Q: One exposed isoleucine sits amid the contacts on this target, a tetratricopeptide repeat protein from Helicobacter pullorum, and a 65-residue minibinder gathers several side chains around it. The sequences come first, each numbered along its own chain.
Target: MNNAWGCAILGRAPTTKDEEANNFFEKAYNLASNLDTNDAWNYAALGFLYEFGKVVERDNDKSYRFFLKACSLDNAMGCYMAGKSFISYFDPSDDDYKKASIFFQTACDLGNAEGCERLGS
Starting binder: VEELVEYIISEAQEQEGKLDSESYSIIRELAYIVLDAALDDPDDIPEAIERAFRLLRRFFRVFRR
Which isoleucine is it, and what surrounds it?

A: It is the target's Ile102. The binder's Leu30, Phe59, Val62 and Phe63 pack against it. Around that oily patch lie charges: the target's Lys99 faces the binder's Glu29, Arg65 faces Asp36 and Asp40, and Asp74 faces Arg54 and Arg58. No laboratory data stand behind any of this; the structures and the binding effects are both computed predictions. A variant replaces the working design only if it is predicted to bind better.

Q: Take four substitutions together: glutamate 29 to proline, aspartate 36 to asparagine, leucine 55 to methionine and arginine 58 to lysine. Glu29 pairs with the target's Lys99, Asp36 with Arg65 and Arg58 with Asp74, while Leu55 packs on Cys71 and Ser72. I wonder whether you can tell me if this makes a weaker binder.

A: Yes, a much weaker one, by prediction. The model no longer places the binder with confidence, so there are no new contacts to read. Proline tends to disrupt a helix, and residue 29 sits in one, which may contribute, but the four changes can't be separated.

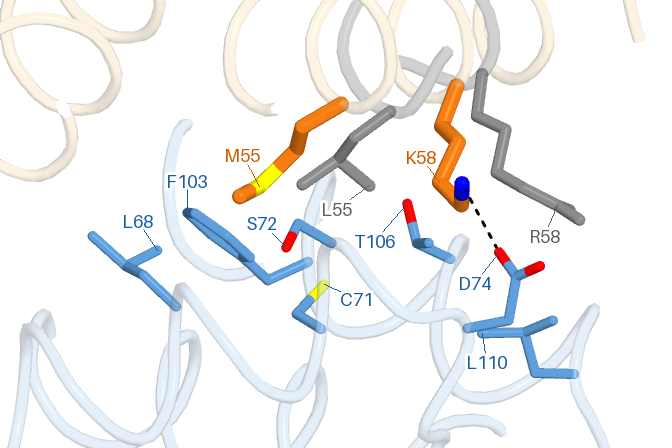
Leucine 55 to methionine and arginine 58 to lysine, near the target's Cys71, Ser72 and Asp74, with old side chains gray, new ones orange and target residues blue. Here and below, any dashes link polar atoms that lie close in one sampled model; only those that persist from model to model count as bonds in the text.

Q: What happens to binding in the phenylalanine 59 to histidine variant? Phe59, in helix 3, packs on the target's Ile102, Phe103 and Thr106.

A: It likely goes down, and by a lot. No trustworthy placement remains. Histidine keeps a ring but is smaller and more polar, probably a poor match for Ile102 and Phe103.

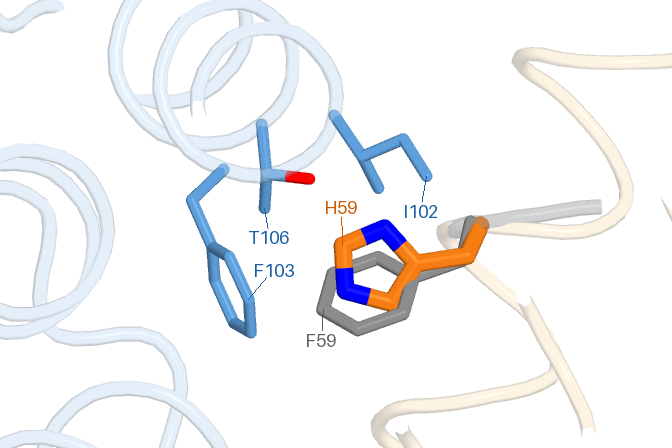
Phenylalanine 59 to histidine, beside the target's Ile102, Phe103 and Thr106.

Q: Now arginine 54 to isoleucine, leucine 55 to glutamate, valine 62 to lysine and arginine 65 to tryptophan. Arg54 pairs with the target's Asp74, Leu55 packs on Cys71 and Ser72, Val62 packs on Ile102 and Gln105, and Arg65 hydrogen-bonds to Gln105. After these, how well does the binder bind?

A: Probably far less well than before; the predicted complex loses its definition. Two oily side chains become charged and Asp74 loses a positive partner, any of which could hurt, though the variant can't say which does.

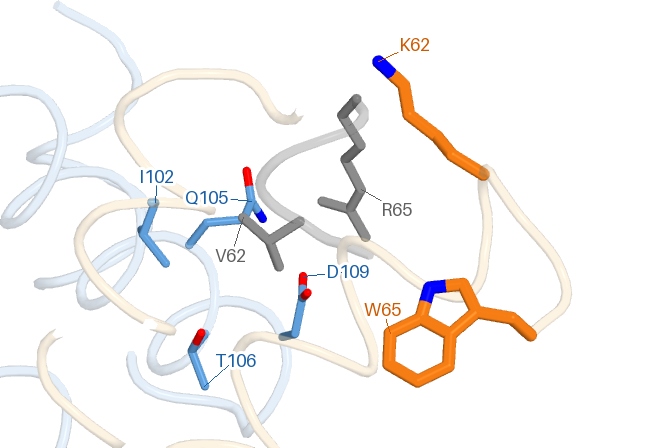
Valine 62 to lysine and arginine 65 to tryptophan, laid onto the earlier design's pose near the target's Ile102 and Gln105.

Q: Does the binder bind the target better with leucine 30 to asparagine? Leu30, in helix 2, packs on the target's Lys99 and Ile102.

A: No, it is predicted to be much worse, with no reliable arrangement at the site. Asparagine is polar, so it likely can't replace leucine's oily contact with Ile102. This substitution is alone, so the loss is its own.

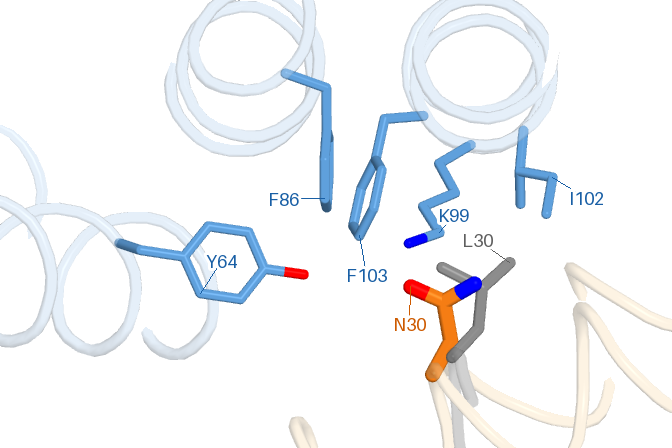
Leucine 30 to asparagine, near the target's Lys99 and Ile102.

Q: Does phenylalanine 59 to glutamine cost us anything in binding to the target? The old ring is the one resting on Ile102, Phe103 and Thr106.

A: Yes, a large loss is predicted, and again the model can't settle on a pose. Glutamine is polar and has no ring, which probably suits this oily patch badly.

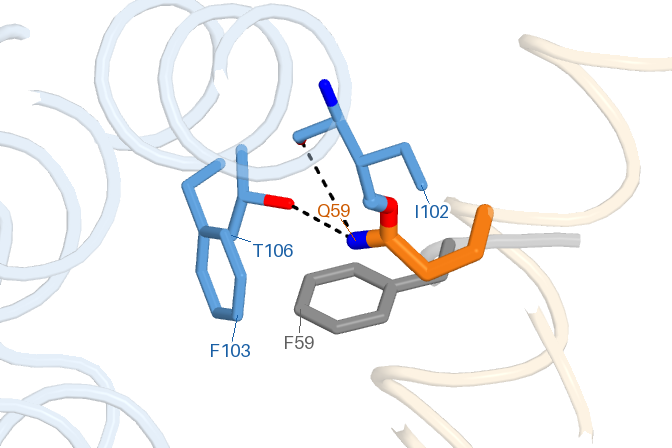
Phenylalanine 59 to glutamine, beside the target's Ile102, Phe103 and Thr106.

Q: Next come aspartate 40 to glutamate, arginine 54 to glutamine, leucine 55 to isoleucine and arginine 58 to histidine. Asp40, in a loop, pairs with the target's Arg65, and its backbone hydrogen-bonds to Lys69. Arg54 and Arg58 both pair with Asp74, and Leu55 packs on Cys71 and Ser72. Do these do anything to binding at all?

A: Yes, they are expected to weaken it severely, leaving the interface unresolved. Glutamine is neutral and histidine mostly so, which would leave the target's Asp74 short of positive charge. That is a plausible reason, not an isolated one.

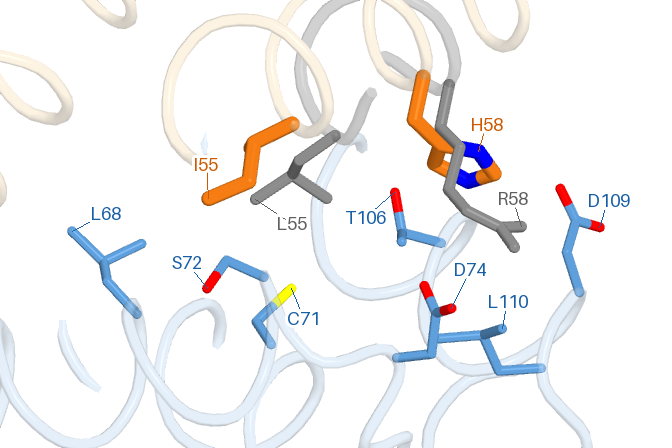
Leucine 55 to isoleucine and arginine 58 to histidine, near the target's Cys71, Ser72 and Asp74.

Q: I'd like to know whether aspartate 36 to glycine, aspartate 41 to tyrosine, leucine 55 to valine and arginine 58 to phenylalanine make a weaker binder together. Asp36 pairs with the target's Arg65, Asp41 is only just within reach of Lys69, Leu55 packs on Cys71 and Ser72, and Arg58 pairs with Asp74.

A: Much weaker, the predictions say, with no dependable pose. Two charged partners disappear, for Arg65 and for Asp74, which may matter, but the blame can't be divided.

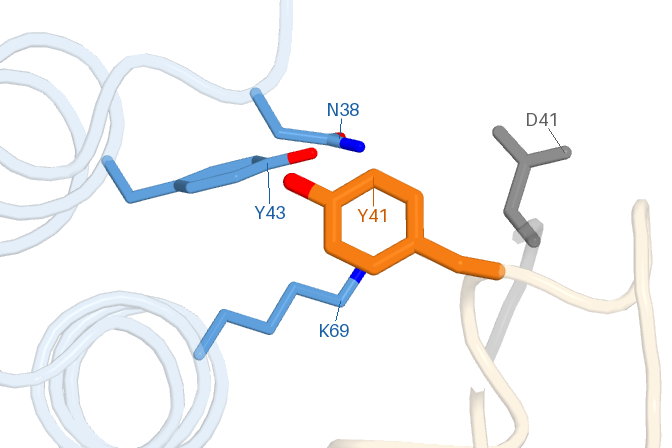
Aspartate 41 to tyrosine, laid onto the earlier design's pose near the target's Asn38, Tyr43 and Lys69.

Q: What happens to binding in the leucine 30 to aspartate variant, where the old side chain packs on the target's Lys99 and Ile102?

A: It likely drops sharply, and the modelled complex is no longer dependable. A negative charge might have been drawn to Lys99, but it is probably unwelcome against Ile102.

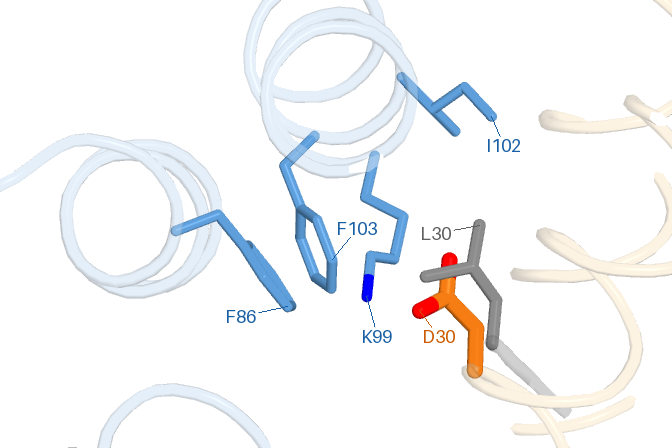
Leucine 30 to aspartate, laid onto the earlier design's pose near the target's Lys99 and Ile102.

Q: Consider isoleucine 26 to leucine, aspartate 43 to glutamate, arginine 54 to tyrosine and phenylalanine 59 to tyrosine. Ile26 packs on the target's Asp95 and Lys98, Asp43 lies at the edge of Asn38, Arg54 pairs with Asp74, and Phe59 packs on Ile102, Phe103 and Thr106. After that, how well does this binder bind?

A: Probably far less well than before, with nothing confident to inspect. Tyrosine at 54 gives up the positive charge facing Asp74, one likely contributor among four changes.

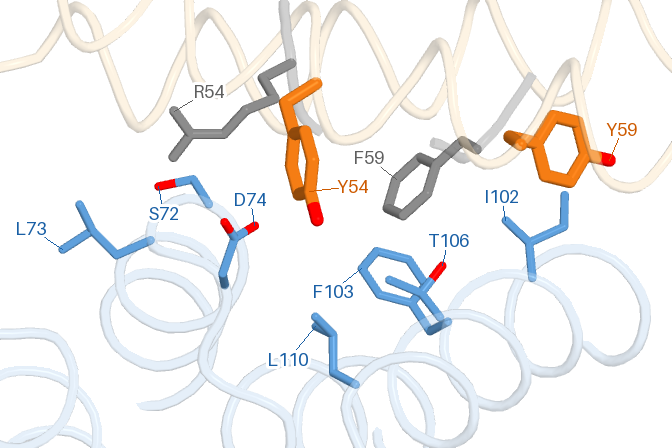
Phenylalanine 59 to tyrosine and arginine 54 to tyrosine, laid onto the earlier design's pose near the target's Asp74, Ile102 and Phe103.

Q: Does the binder do better with aspartate 43 to glutamine, arginine 51 to asparagine, arginine 58 to leucine and phenylalanine 59 to glycine? Asp43 sits at the edge of the target's Asn38, Arg51 packs on Leu73, Arg58 pairs with Asp74, and Phe59 covers Ile102, Phe103 and Thr106.

A: No, much worse by prediction, and the pose is lost. Glycine has no side chain to cover the oily patch, which probably hurts, though three other substitutions came with it.

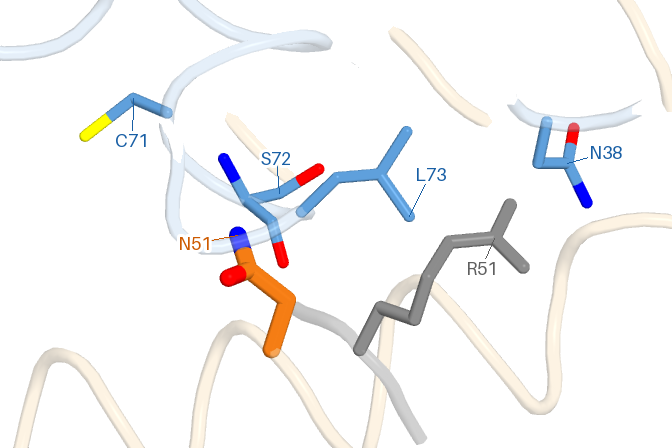
Arginine 51 to asparagine, laid onto the earlier design's pose near the target's Asn38 and Leu73.

Q: Do glutamate 29 to serine, aspartate 36 to serine, phenylalanine 63 to isoleucine and arginine 65 to glutamine cost us anything in binding? Glu29 pairs with the target's Lys99, Asp36 with Arg65, Phe63 packs on Ile102, and Arg65 hydrogen-bonds to Gln105.

A: No, the variant is predicted to gain binding, and it becomes the working design. Ser29 hydrogen-bonds to Lys99, Ile63 still packs on Ile102, and Ser36 and Gln65 make only slight contact. Elsewhere the binder's Asp41 and Asp43 now pair with the target's Lys69. Those new charge pairs may help, but no single substitution can be credited.

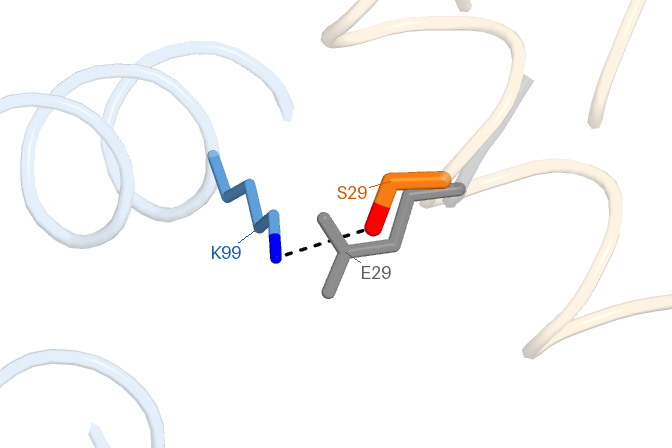
Glutamate 29 to serine, beside the target's Lys99.

Q: Does isoleucine 33 to histidine do anything to binding at all? Ile33, in helix 2, now packs on the target's Tyr64 and Phe86.

A: Yes, it is predicted to strengthen it, and it is carried forward. His33 gives up Phe86 but still packs on Tyr64 and adds a hydrogen bond to it. A polar side chain probably makes fuller use of tyrosine, which is both aromatic and polar. Some neighboring contacts shift too, including the loss of Asp41's pairing with Lys69.

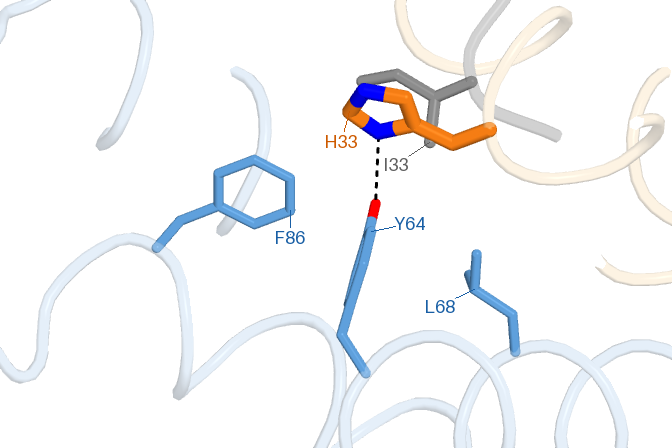
Isoleucine 33 to histidine, near the target's Tyr64 and Phe86.

Q: Then glutamate 2 to arginine, serine 21 to proline, histidine 33 to aspartate and aspartate 43 to valine. Residues 2 and 21 have no steady contact with the target, His33 bonds to and packs on Tyr64, and Asp43 hydrogen-bonds to Thr37. Is this a weaker binder?

A: Not weaker; stronger, on the predictions, and it is the new working design. Asp33 keeps both the hydrogen bond and the packing at Tyr64. Val43 packs on Thr37, and the binder's Arg51 side chain now hydrogen-bonds to Thr37's backbone. That added bond may help, but the gain belongs to the group.

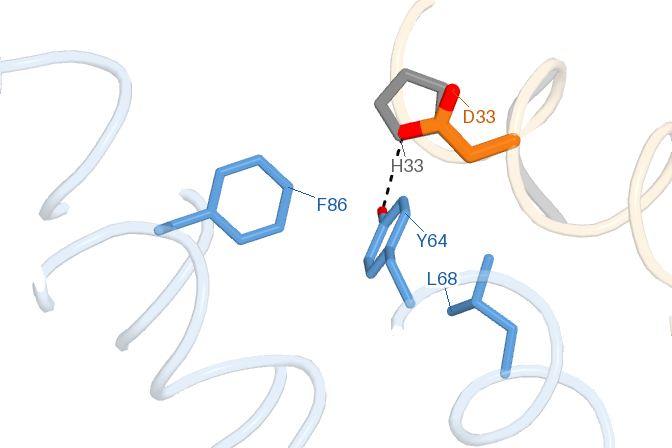
Histidine 33 to aspartate, near the target's Tyr64, Leu68 and Phe86.

Q: What happens to binding with isoleucine 26 to asparagine, serine 29 to glutamate, alanine 38 to tryptophan and arginine 58 to tyrosine? Ile26 packs on the target's Asp95 and Lys99, Ser29 hydrogen-bonds to Lys99, Ala38 only grazes Lys69, and Arg58 pairs with Asp74.

A: It likely goes down, plainly though not drastically, so the working design stands. Several contacts are actually gained: Asn26 bonds to Asp95, Glu29 pairs with Lys99, and Trp38 packs on Tyr43, Lys69, Ser72 and Leu73. But Tyr58 packs on Thr106 instead of pairing with Asp74, and Arg54 loses its pairing there too. Leaving Asp74 without a positive partner may outweigh the gains.

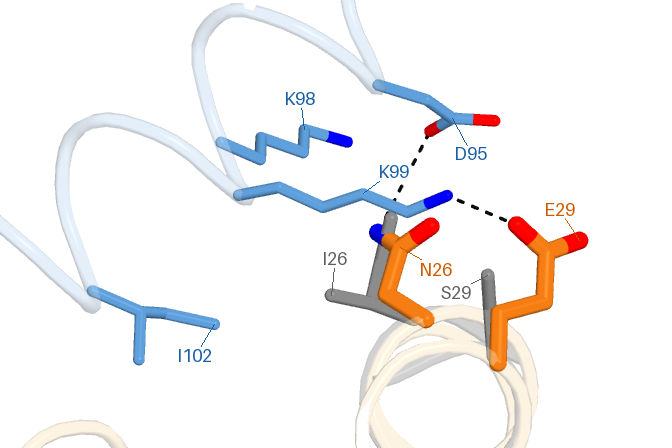
Isoleucine 26 to asparagine and serine 29 to glutamate, near the target's Asp95, Lys98 and Lys99.

Q: After serine 29 to alanine, how well does this binder bind? Ser29 makes a hydrogen bond to the target's Lys99.

A: Probably about as well as before, so the working design is kept. Ala29 hardly meets Lys99, and Arg54's pairing with Asp74 also drops out of the model. The contacts alone don't explain why nothing is lost; perhaps the bond to Lys99 contributes little.

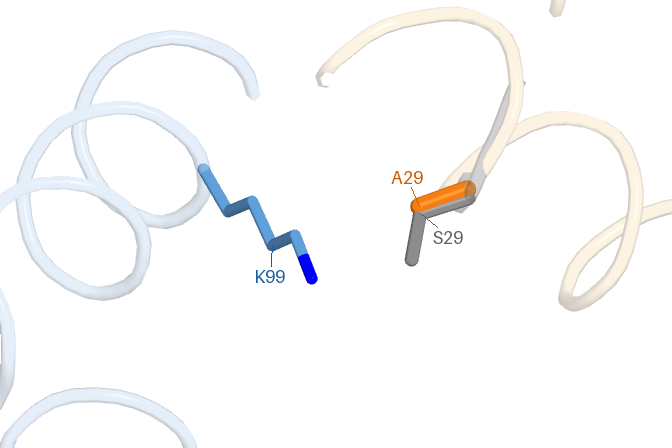
Serine 29 to alanine, beside the target's Lys99.

Q: Does the binder bind better with alanine 38 to glutamine, arginine 54 to glutamine, leucine 55 to tryptophan and phenylalanine 59 to isoleucine? Ala38 grazes the target's Lys69, Arg54 pairs with Asp74 and its side chain bonds to Ser72's backbone, Leu55 packs on Cys71 and Ser72, and Phe59 packs on Ile102, Phe103 and Thr106.

A: No, it is predicted to be far worse, and it is dropped. Gln38 gains a hydrogen bond to Ser72 and Trp55 reaches Phe103, but Gln54 has no steady contact and Ile59 no longer touches Phe103. The smaller, ringless side chain at 59 may cover the patch less well, though the group hides each share.

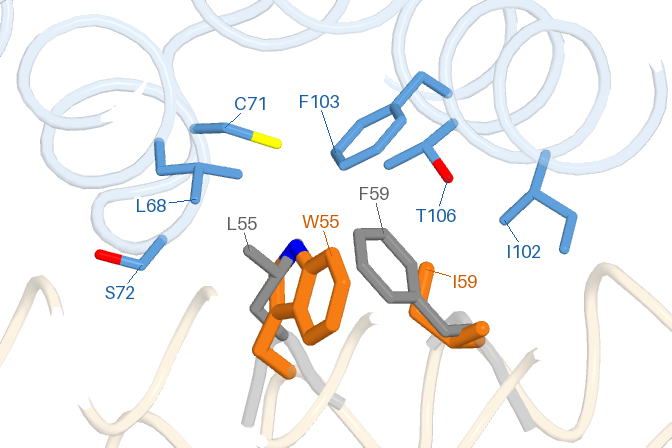
Leucine 55 to tryptophan and phenylalanine 59 to isoleucine, near the target's Cys71, Ser72, Ile102 and Phe103.

Q: Which design finishes best?

A: The one carrying aspartate 33 and valine 43, predicted to bind far better than the start.
Final binder: VRELVEYIISEAQEQEGKLDPESYSIIRSLAYDVLSAALDDPVDIPEAIERAFRLLRRFFRVIRQ

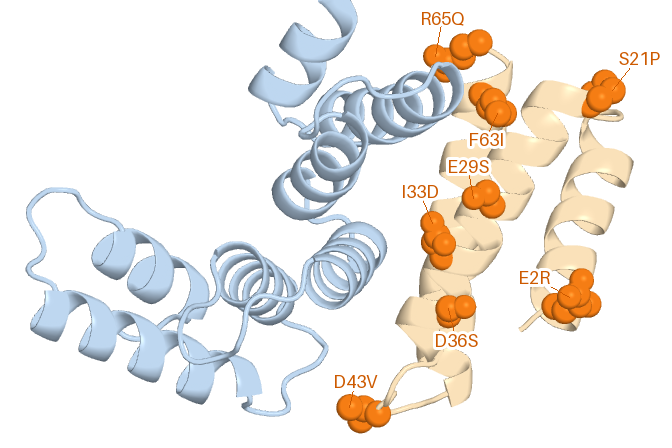
The whole final complex, target pale blue and binder pale orange, with side chains that differ from the start as orange spheres.

Q: So what does this target want from a binder?

A: The predictions favor an oily core over the target's Ile102. Leucine at 30 and phenylalanine at 59 have the firmest support, since polar replacements made alone at either position were predicted to be very costly. Val62 and Ile63 complete that patch. Beside it, position 33 favors a polar side chain that can bond to Tyr64: histidine beat isoleucine on its own, and aspartate arrived within a stronger group.

Near Asp74, keep arginine at 54 and 58. Every replacement there sat in a losing group, so the case is suggestive, and the alanine 29 variant held its binding even without Arg54's pairing. Leucine at 55, against Cys71 and Ser72, has the same kind of group-only support. Asp40 offers Arg65 a negative partner, while Arg51 and Val43 serve the Thr37 edge.

Position 29 is forgiving, as serine and alanine are predicted to be equals, though proline in that helix is a risk. Above all, avoid polar or charged side chains against Ile102, and be wary of removing positive charge near Asp74.